# Designing a minibinder against a Pantoea ananas recombinase

The target is a recombinase family protein from Pantoea ananas, possibly just one domain of it.

Target sequence: MIKFYHMITIQILILSLPGKKKVKMPAIFAYYRVSRFEESLESQCHKIYTAGFVIEPCHVFIDQQPGDRSMGNRPVFQSLLFELCRGDILVTSNISYLGNSAEDILSTLRALEKKGIVIYCLNISRNEIAEPHNEIMFKSIEAVAQLEKNKVLERMYRKLSTN

Starting binder: MEKLIKEFKIGGVTLNIIIDEEENKIRIEITYGDKEAVFIFDDPNKSDKDEVIVEELAEIAEELKDELSASDLIQLNYFIFKDLFRLIS

Backbone model:
Amino acid sequence: MIKFYHMITIQILILSLPGKKKVKMPAIFAYYRVSRFEESLESQCHKIYTAGFVIEPCHVFIDQQPGDRSMGNRPVFQSLLFELCRGDILVTSNISYLGNSAEDILSTLRALEKKGIVIYCLNISRNEIAEPHNEIMFKSIEAVAQLEKNKVLERMYRKLSTN
Amino acid sequence: MEKLIKEFKIGGVTLNIIIDEEENKIRIEITYGDKEAVFIFDDPNKSDKDEVIVEELAEIAEELKDELSASDLIQLNYFIFKDLFRLIS
């Protein structure tokens, strides 16, 4: 909540600067994953509300696609990505909803960062990912992505080594 | 002198972080199922901080790679780095 109010204060200050006559206010978007094997929509909503975010219904995106698809193959997420503008806020209850692998999650987060989107993954931290220590977060994800690649190579090696 | 002990639990893994300020060492004890693992390294505030921390995170993640999902490993790495090593320095 405190960081949300801080972001609003910064946007109000920008609007008052000379030469800036029209600045879109940041919108808060929520991305939800719903499937048989993932947490319920109610649980995800509860986590987002408890963190202090109030999301307008038109900014709620609910994805029911299987979790094994990359973000590029998730039409609901692609629609969300198209609507997001620089300075907007994206909230999700779990970082795993942003990809089907650590590499996919990393690619998604870098794309959102490049677009200037403020990101909250509530299972990681109540703080935005784009805080001063965001390179630490990206390095952490990169380490896990390397482990995933090693697992794939190990499985392929075992298959080649069988009788 | 008091040792600082923090506990973190995720996905059936229990992690205890013990900071020994007298010896400038950090001990990470991990319990998962019937297994235990111990990692001991120098306090990153006394060495190359970020590079050492990333290498240690990778070693711990390698130990747990078959026990935790990618999301859980990312959360664990972030907890160790952000809340413990940086805040203690």
């Amino acid at each position: 909540m405190i960081k949300f109010y801080h972001m609003i204060t910064i946007q109000i200050l920008i609007l008052s600067l000379p030469g800036k006559k029209k600045v879109k206010m940041p919108a808060i978007f929520a991305y939800y994953r719903v499937s048989r094997f993932e947490e319920s929509l109610e649980s995800q909503c509860h986590k987002i509300y408890t963190a202090g975010f109030v999301i307008e219904p038109c900014h709620v995106f609910i994805d029911q696609q299987p979790g094994d698809r990359s973000m590029g193959n998730r039409p609901v997420f692609q629609s969300l990505l198209f609507e997001l503008c620089r300075g907007d806020i994206l909230v999700t209850s779990n970082i795993s909803y942003l990809g089907n692998s650590a590499e996919d999650i990393l690619s998604t987060l870098r794309a959102l960062e490049k677009k200037g989107i403020v990101i909250y993954c509530l299972n990681i931290s109540r703080n935005e990912i784009a805080e001063p220590h965001n390179e630490i977060m990206f390095k952490s994800i990169e380490a896990v992505a390397q482990l995933e690649k090693n697992k794939v190579l190990e499985r392929m090696y075992r298959k080649l080594s069988t009788n | 002198m008091e040792k600082l002990i923090k506990e973190f639990k995720i996905g059936g893994v229990t992690l205890n972080i013990i900071i020994d300020e007298e010896e400038n060492k950090i001990r990470i004890e991990i319990t998962y199922g019937d297994k235990e693992a111990v990692f001991i390294f120098d306090d990153p505030n006394k060495s190359d901080k970020d590079e050492v921390i990333v290498e240690e995170l990778a070693e711990i993640a390698e130990e747990l790679k078959d026990e935790l999902s990618a999301s859980d490993l990312i959360q664990l790495n972030y907890f160790i780095f952000k809340d413990l090593f940086r805040l203690i320095s």

However plausible they look, all structures and binding effects here are computed predictions, not measurements.

## Variant 1

Would A58→G, A61→D and D66→P be a step backward for this binder?

Prediction: Yes, binding worsens. These first-helix residues originally graze target A143, L147 and K151, respectively, and the variant cannot be placed reliably. Glycine and proline both tend to destabilize helices, which may matter more than such light contacts.

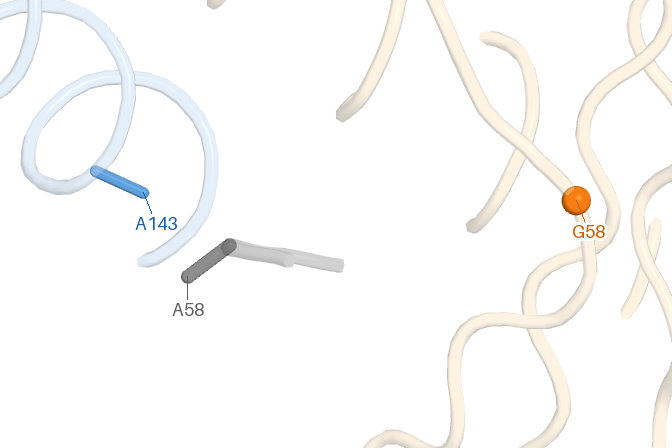
A58→G near target A143, overlaid on the earlier pose, with old side chains gray, new ones orange and target residues blue. In every panel, a dashed line is a polar contact in that particular model; the description keeps to bonds found in a majority of the models.

## Variant 2

Before we adopt E62→R, S71→E and Q75→K, do they hurt binding?

Prediction: Yes, binding suffers. In the working design, E62 rests against target L147. On the binder's second helix, S71 hydrogen-bonds to target N94 and N123, while Q75 bonds to the target's N123 backbone. No convincing pose emerges afterward. The new charges may fit poorly, but we cannot single one out.

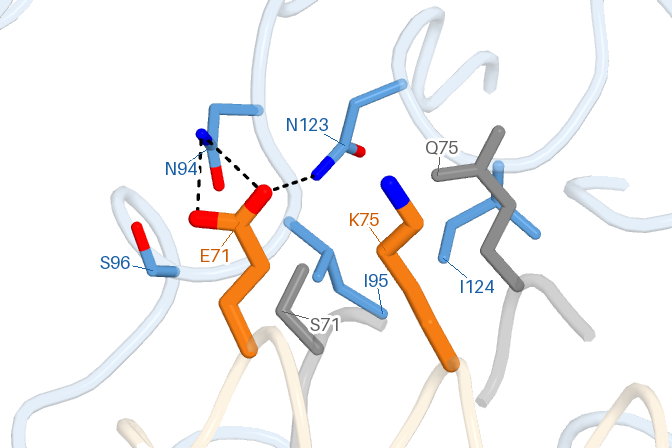
S71→E and Q75→K beside target N94, S96, N123 and I124.

## Variant 3

Does the binder hold the target better with Y78→F, F81→N and K82→L?

Prediction: No, worse. Binder Y78 originally lies against target I124, S125, H133 and M137, F81 covers target I136, and K82 brushes target S125. The variant finds no dependable pose. Putting a small, polar asparagine against isoleucine is one possible cost.

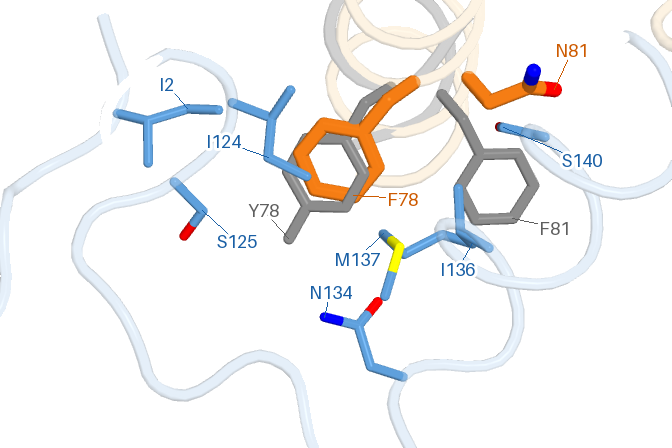
Y78→F and F81→N near target I124, S125, I136 and M137.

## Variant 4

True or false: relative to the working design, Q75→H would favor binding.

Prediction: False; it would disfavor binding. Binder Q75 hydrogen-bonds to the backbone of target N123 and leans on target I124, whereas histidine leaves the pose uncertain. Its shorter, stiffer side chain probably cannot reproduce glutamine's reach.

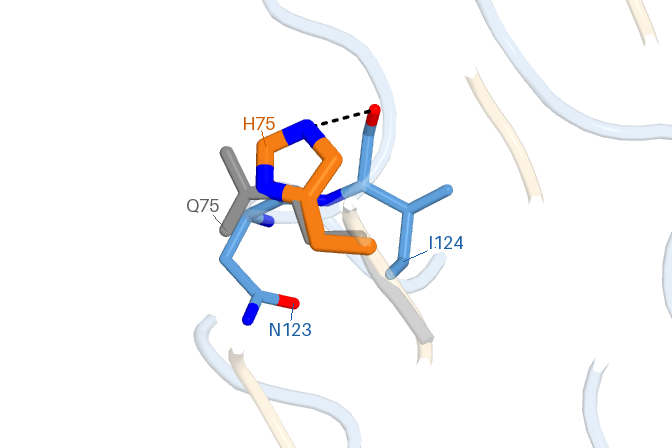
Q75→H beside target N123 and I124.

## Variant 5

Does S71→V make this a better or a worse binder?

Prediction: A better binder. Valine gives up serine's hydrogen bonds to target N94 and N123 but still sits against target S96. The contacts alone do not explain the gain, though a small nonpolar group may be easier to bury here than a hydroxyl. We carry V71 forward.

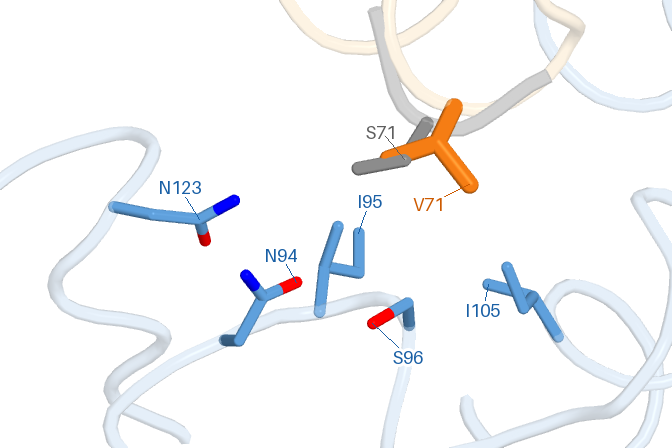
S71→V among target N94, S96, I105 and N123.

## Variant 6

Would N77→K, Y78→L and F81→Y set the binder back?

Prediction: Yes, binding worsens sharply. Beforehand, binder N77 skims target M137, S140 and V144, while the two aromatic rings cover target I124, S125, I136 and M137. Afterward, no pose is trustworthy. Adding a charge and a hydroxyl while shrinking position 78 may disrupt this largely hydrophobic patch.

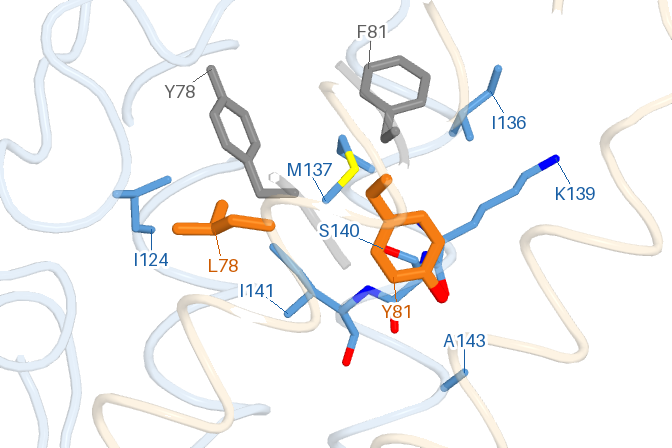
Y78→L and F81→Y overlaid on the earlier pose, near target I124, I136 and M137.

## Variant 7

Before ordering L73→D, I74→V and F85→Y, should we expect binding to suffer?

Prediction: Yes, badly. Binder L73, I74 and F85 originally meet target V144, I141 and H133, respectively, and the variant has no reliable placement. Aspartate is the chemical suspect, since burying a charge against valine is costly, but its effect is not isolated.

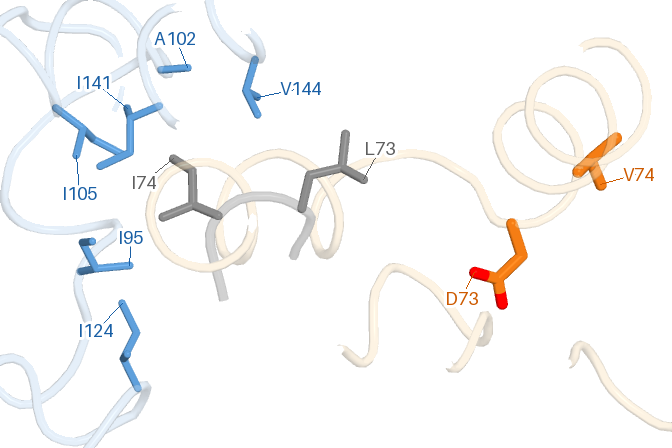
I74→V and L73→D overlaid on the earlier pose, near target I105, I141 and V144.

## Variant 8

Is binding better with A70→G?

Prediction: Yes, better. Glycine, like alanine, only grazes target A102, V144 and E148. Its neighbors change more: binder V71 gains target S101 and I105, and binder I74 also reaches I105, although binder Q75 loses target I124. Removing a methyl group may let the second helix settle closer. G70 joins the working design.

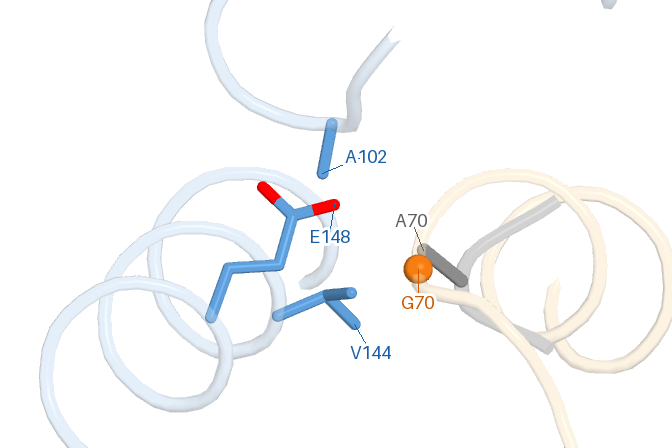
A70→G facing target A102, V144 and E148.

## Variant 9

True or false: E51→K would favor binding.

Prediction: False; it would strongly disfavor binding. Binder E51, on the first helix, has no lasting contact with the target, yet lysine leaves the complex without a credible pose. Contacts do not explain this. The charge reversal might disturb the binder's own fold or its longer-range electrostatics.

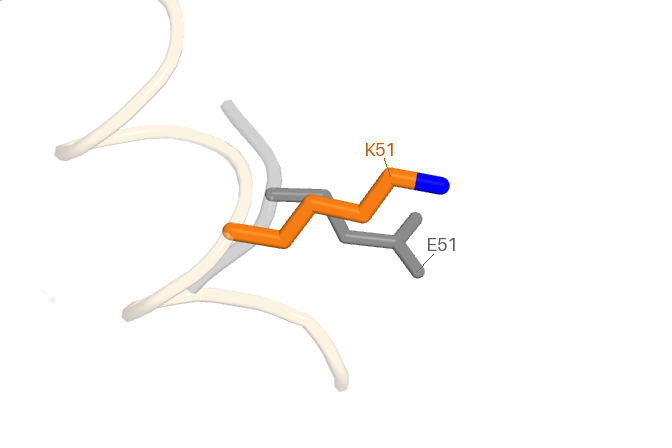
E51→K overlaid on the earlier pose, with no target residue close enough to draw.

## Variant 10

Do Y78→M, K82→Y and F85→M give us a better or a worse binder?

Prediction: A better binder. Binder M78 keeps target I124 and M137 but loses the tyrosine's contacts with I95, I129 and I141. Binder Y82 now lies on target I124 and S125, where lysine only brushed I124. Binder M85 loses phenylalanine's contact with target H133, and binder I53 and N77 lose target I136 and S140, respectively.

Perhaps a flexible methionine with a ring one turn along fits this surface better. All three substitutions are kept, with the credit undivided.

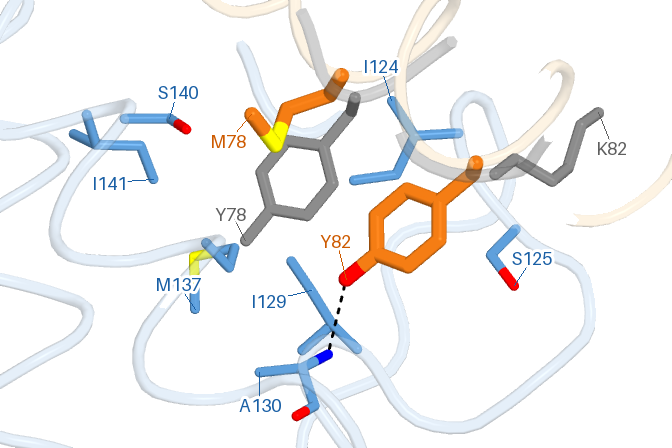
Y78→M and K82→Y near target I124, S125, I129 and M137.

## Variant 11

Would I74→V, N77→L and F81→K be a step backward?

Prediction: No, a step forward. Binder V74 retains isoleucine's contacts with target A102, I105, I141 and V144, and L77 lightly meets target S140 and V144. Binder K81 loses target H133 but stays on I136, which binder I53 also regains.

Leucine favors helices more than asparagine does, and lysine's hydrocarbon stem can cover a nonpolar neighbor, so either may contribute. We keep all three. Notice that I74→V also appeared in variant 7: a group's outcome need not apply to each member.

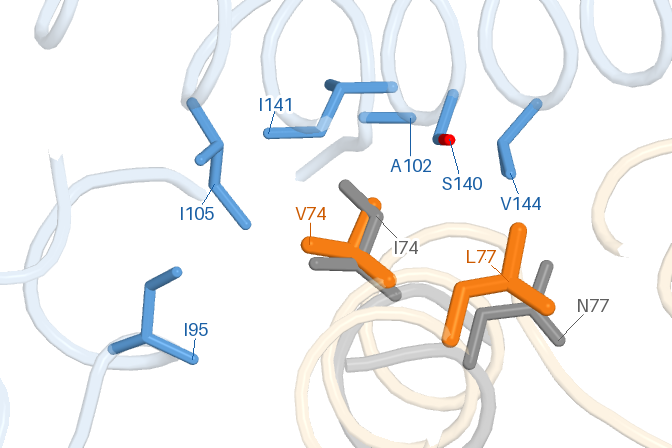
I74→V and N77→L near target A102, I105, S140, I141 and V144.

## Variant 12

Before we commit to D50→A, does it hurt binding?

Prediction: No, it is essentially neutral. On the binder's first helix, alanine preserves contact with target I136 but loses aspartate's hydrogen bond to target H133. That bond may be worth little, or its loss may be offset by removing a negative charge near target E135. D50 stays.

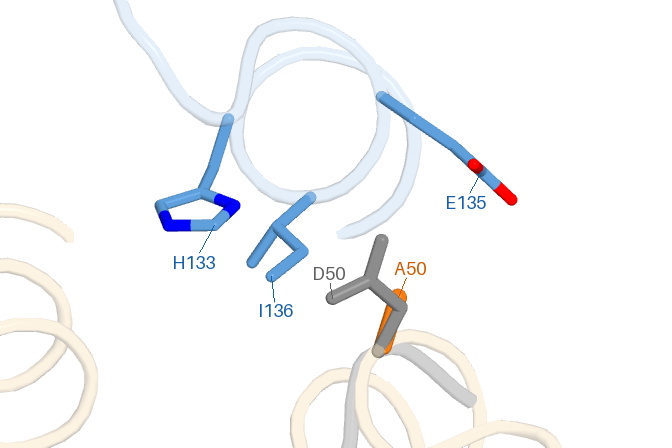
D50→A beside target H133, E135 and I136.

## Variant 13

Does V54→I strengthen binding?

Prediction: No, it stays about the same. Binder V54 already rests on target I136 and K139, and isoleucine adds target E135. An extra methyl group against a charged residue probably buys little. The working design keeps valine.

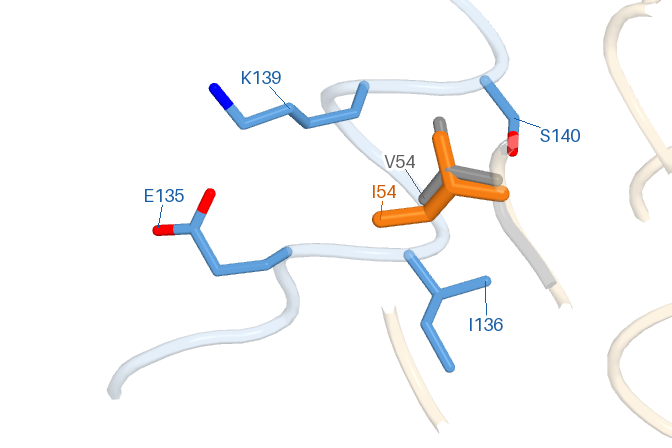
V54→I beside target E135, I136 and K139.

## Variant 14

True or false: L15→A, I18→Y and K81→R would favor binding.

Prediction: True. Binder positions 15 and 18, on the second strand, make no persistent target contact before or after. Binder R81 keeps target I136, adds M137 and hydrogen-bonds to the I129 backbone. Meanwhile, binder D50 gains packing against target H133, and binder Y82 loses it against target I129.

Arginine's reach offers a plausible explanation, but the strand substitutions could act through the fold. All three go forward.

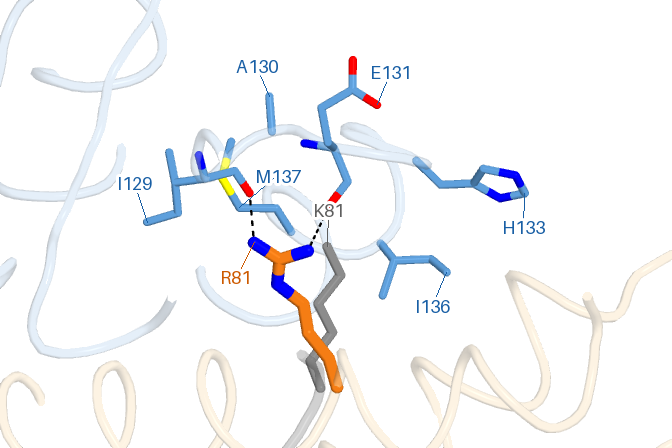
K81→R near target I129, H133, I136 and M137.

## Variant 15

Do A61→G, E62→P and L77→M leave us with a better or a worse binder?

Prediction: A much worse binder. Positions 61 and 62 lose their light contacts around target V144 and L147, while M77 skims target S140 and V144 as leucine did. The binder shifts: its D50 abandons target H133 and I136 for S140, and its V54 reaches target V144. Adjacent glycine and proline probably distort the first helix.

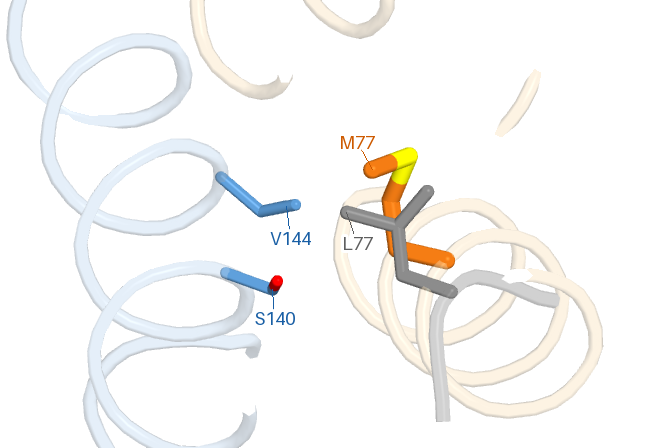
L77→M facing target S140 and V144.

## Variant 16

Would V54→Y, L73→V and V74→F cost the binder ground?

Prediction: Yes, binding worsens greatly. Binder V54 normally meets target I136 and K139, L73 meets target V144, and V74 nestles among target A102, I105, I141 and V144. No dependable pose remains. The rings may crowd sites that accept valine or isoleucine, and shortening position 73 could add to the cost.

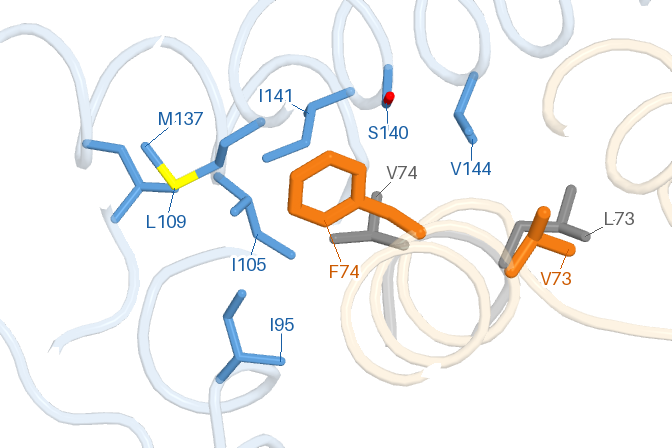
V74→F and L73→V overlaid on the earlier pose, near target I105, I141 and V144.

## Variant 17

Before E62→K, Q75→E and R81→M go on the order sheet, do they hurt binding?

Prediction: Yes, binding suffers heavily. The pose moves, and binder position 62 grazes target M156 instead of L147. Binder E75 hydrogen-bonds to target N94 as well as N123 but loses I95. Binder M81 leaves target I129, I136 and M137 for S140 and A143.

Binder Y82 gains a hydrogen bond to target E131, but binder D50 and M85 lose target H133 and P132, respectively. Losing the grip around that target loop may outweigh the new bonds.

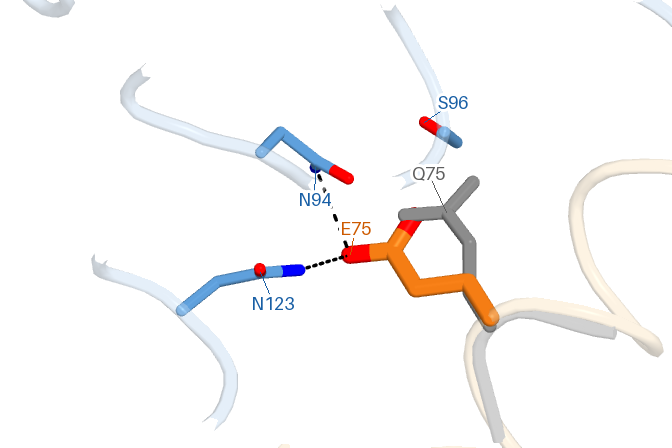
Q75→E near target N94, S96 and N123, with the old binder overlaid on the new pose.

## Variant 18

Does the binder do better with Q75→E, F79→V and R81→K?

Prediction: No, about the same. Binder E75 keeps glutamine's packing on target I95 and hydrogen bond to N123. Binder V79, like phenylalanine, only brushes target N123 and I124. Binder K81 retains target I136 but loses M137 and the I129 bond, and binder Y82 loses target I124.

Unless effects cancel, glutamate alone seems unlikely to explain variant 17, and arginine's extra contacts are not essential. The working design is unchanged.

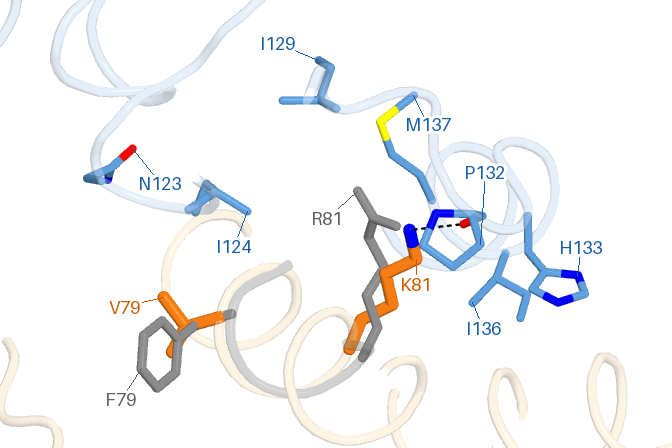
R81→K and F79→V near target N123, I124, I129, I136 and M137.

## What this target wants from a binder

The best design overall is variant 14, with a confidently modelled interface and far better predicted binding than the start.

Final binder: MEKLIKEFKIGGVTANIYIDEEENKIRIEITYGDKEAVFIFDDPNKSDKDEVIVEELAEIAEELKDELSGVDLVQLLMFIRYDLMRLIS

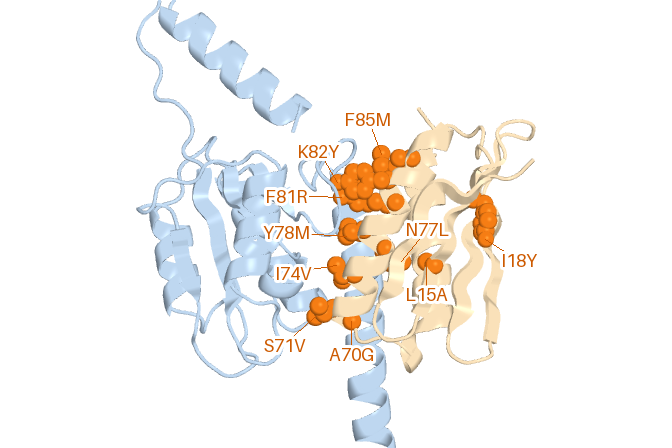
The final complex, with the target pale blue, the binder pale orange and side chains that differ from the start as orange spheres.

The predictions favor a mostly hydrophobic face on the binder's second helix. Glycine at 70 and valine at 71 suit the approach to target S96, S101 and I105. Binder L73 covers target V144, and valine or isoleucine at 74 fits among target A102, I105, I141 and V144. Position 75 favors glutamine, and seems to tolerate glutamate, for a hydrogen bond to target N123.

Farther along, the supporting evidence comes from grouped substitutions, including leucine at 77. Binder M78 lies on target I124, M137 and I141, with arginine or lysine at 81 across target I136. In the final model, binder Y82 hydrogen-bonds to the target backbone at E128 and I129, and M85 meets target P132, H133 and I136. The first helix contributes aliphatic I53 and V54 against target I136, and K65 against target L147 and K151.

The predictions argue against histidine at binder position 75 and lysine at 51. Less directly, they discourage glycine and proline in the first helix, aspartate at 73, and large rings at 54 and 74. Above all, they favor a close fit to the target's hydrophobic surface over simply adding hydrogen bonds.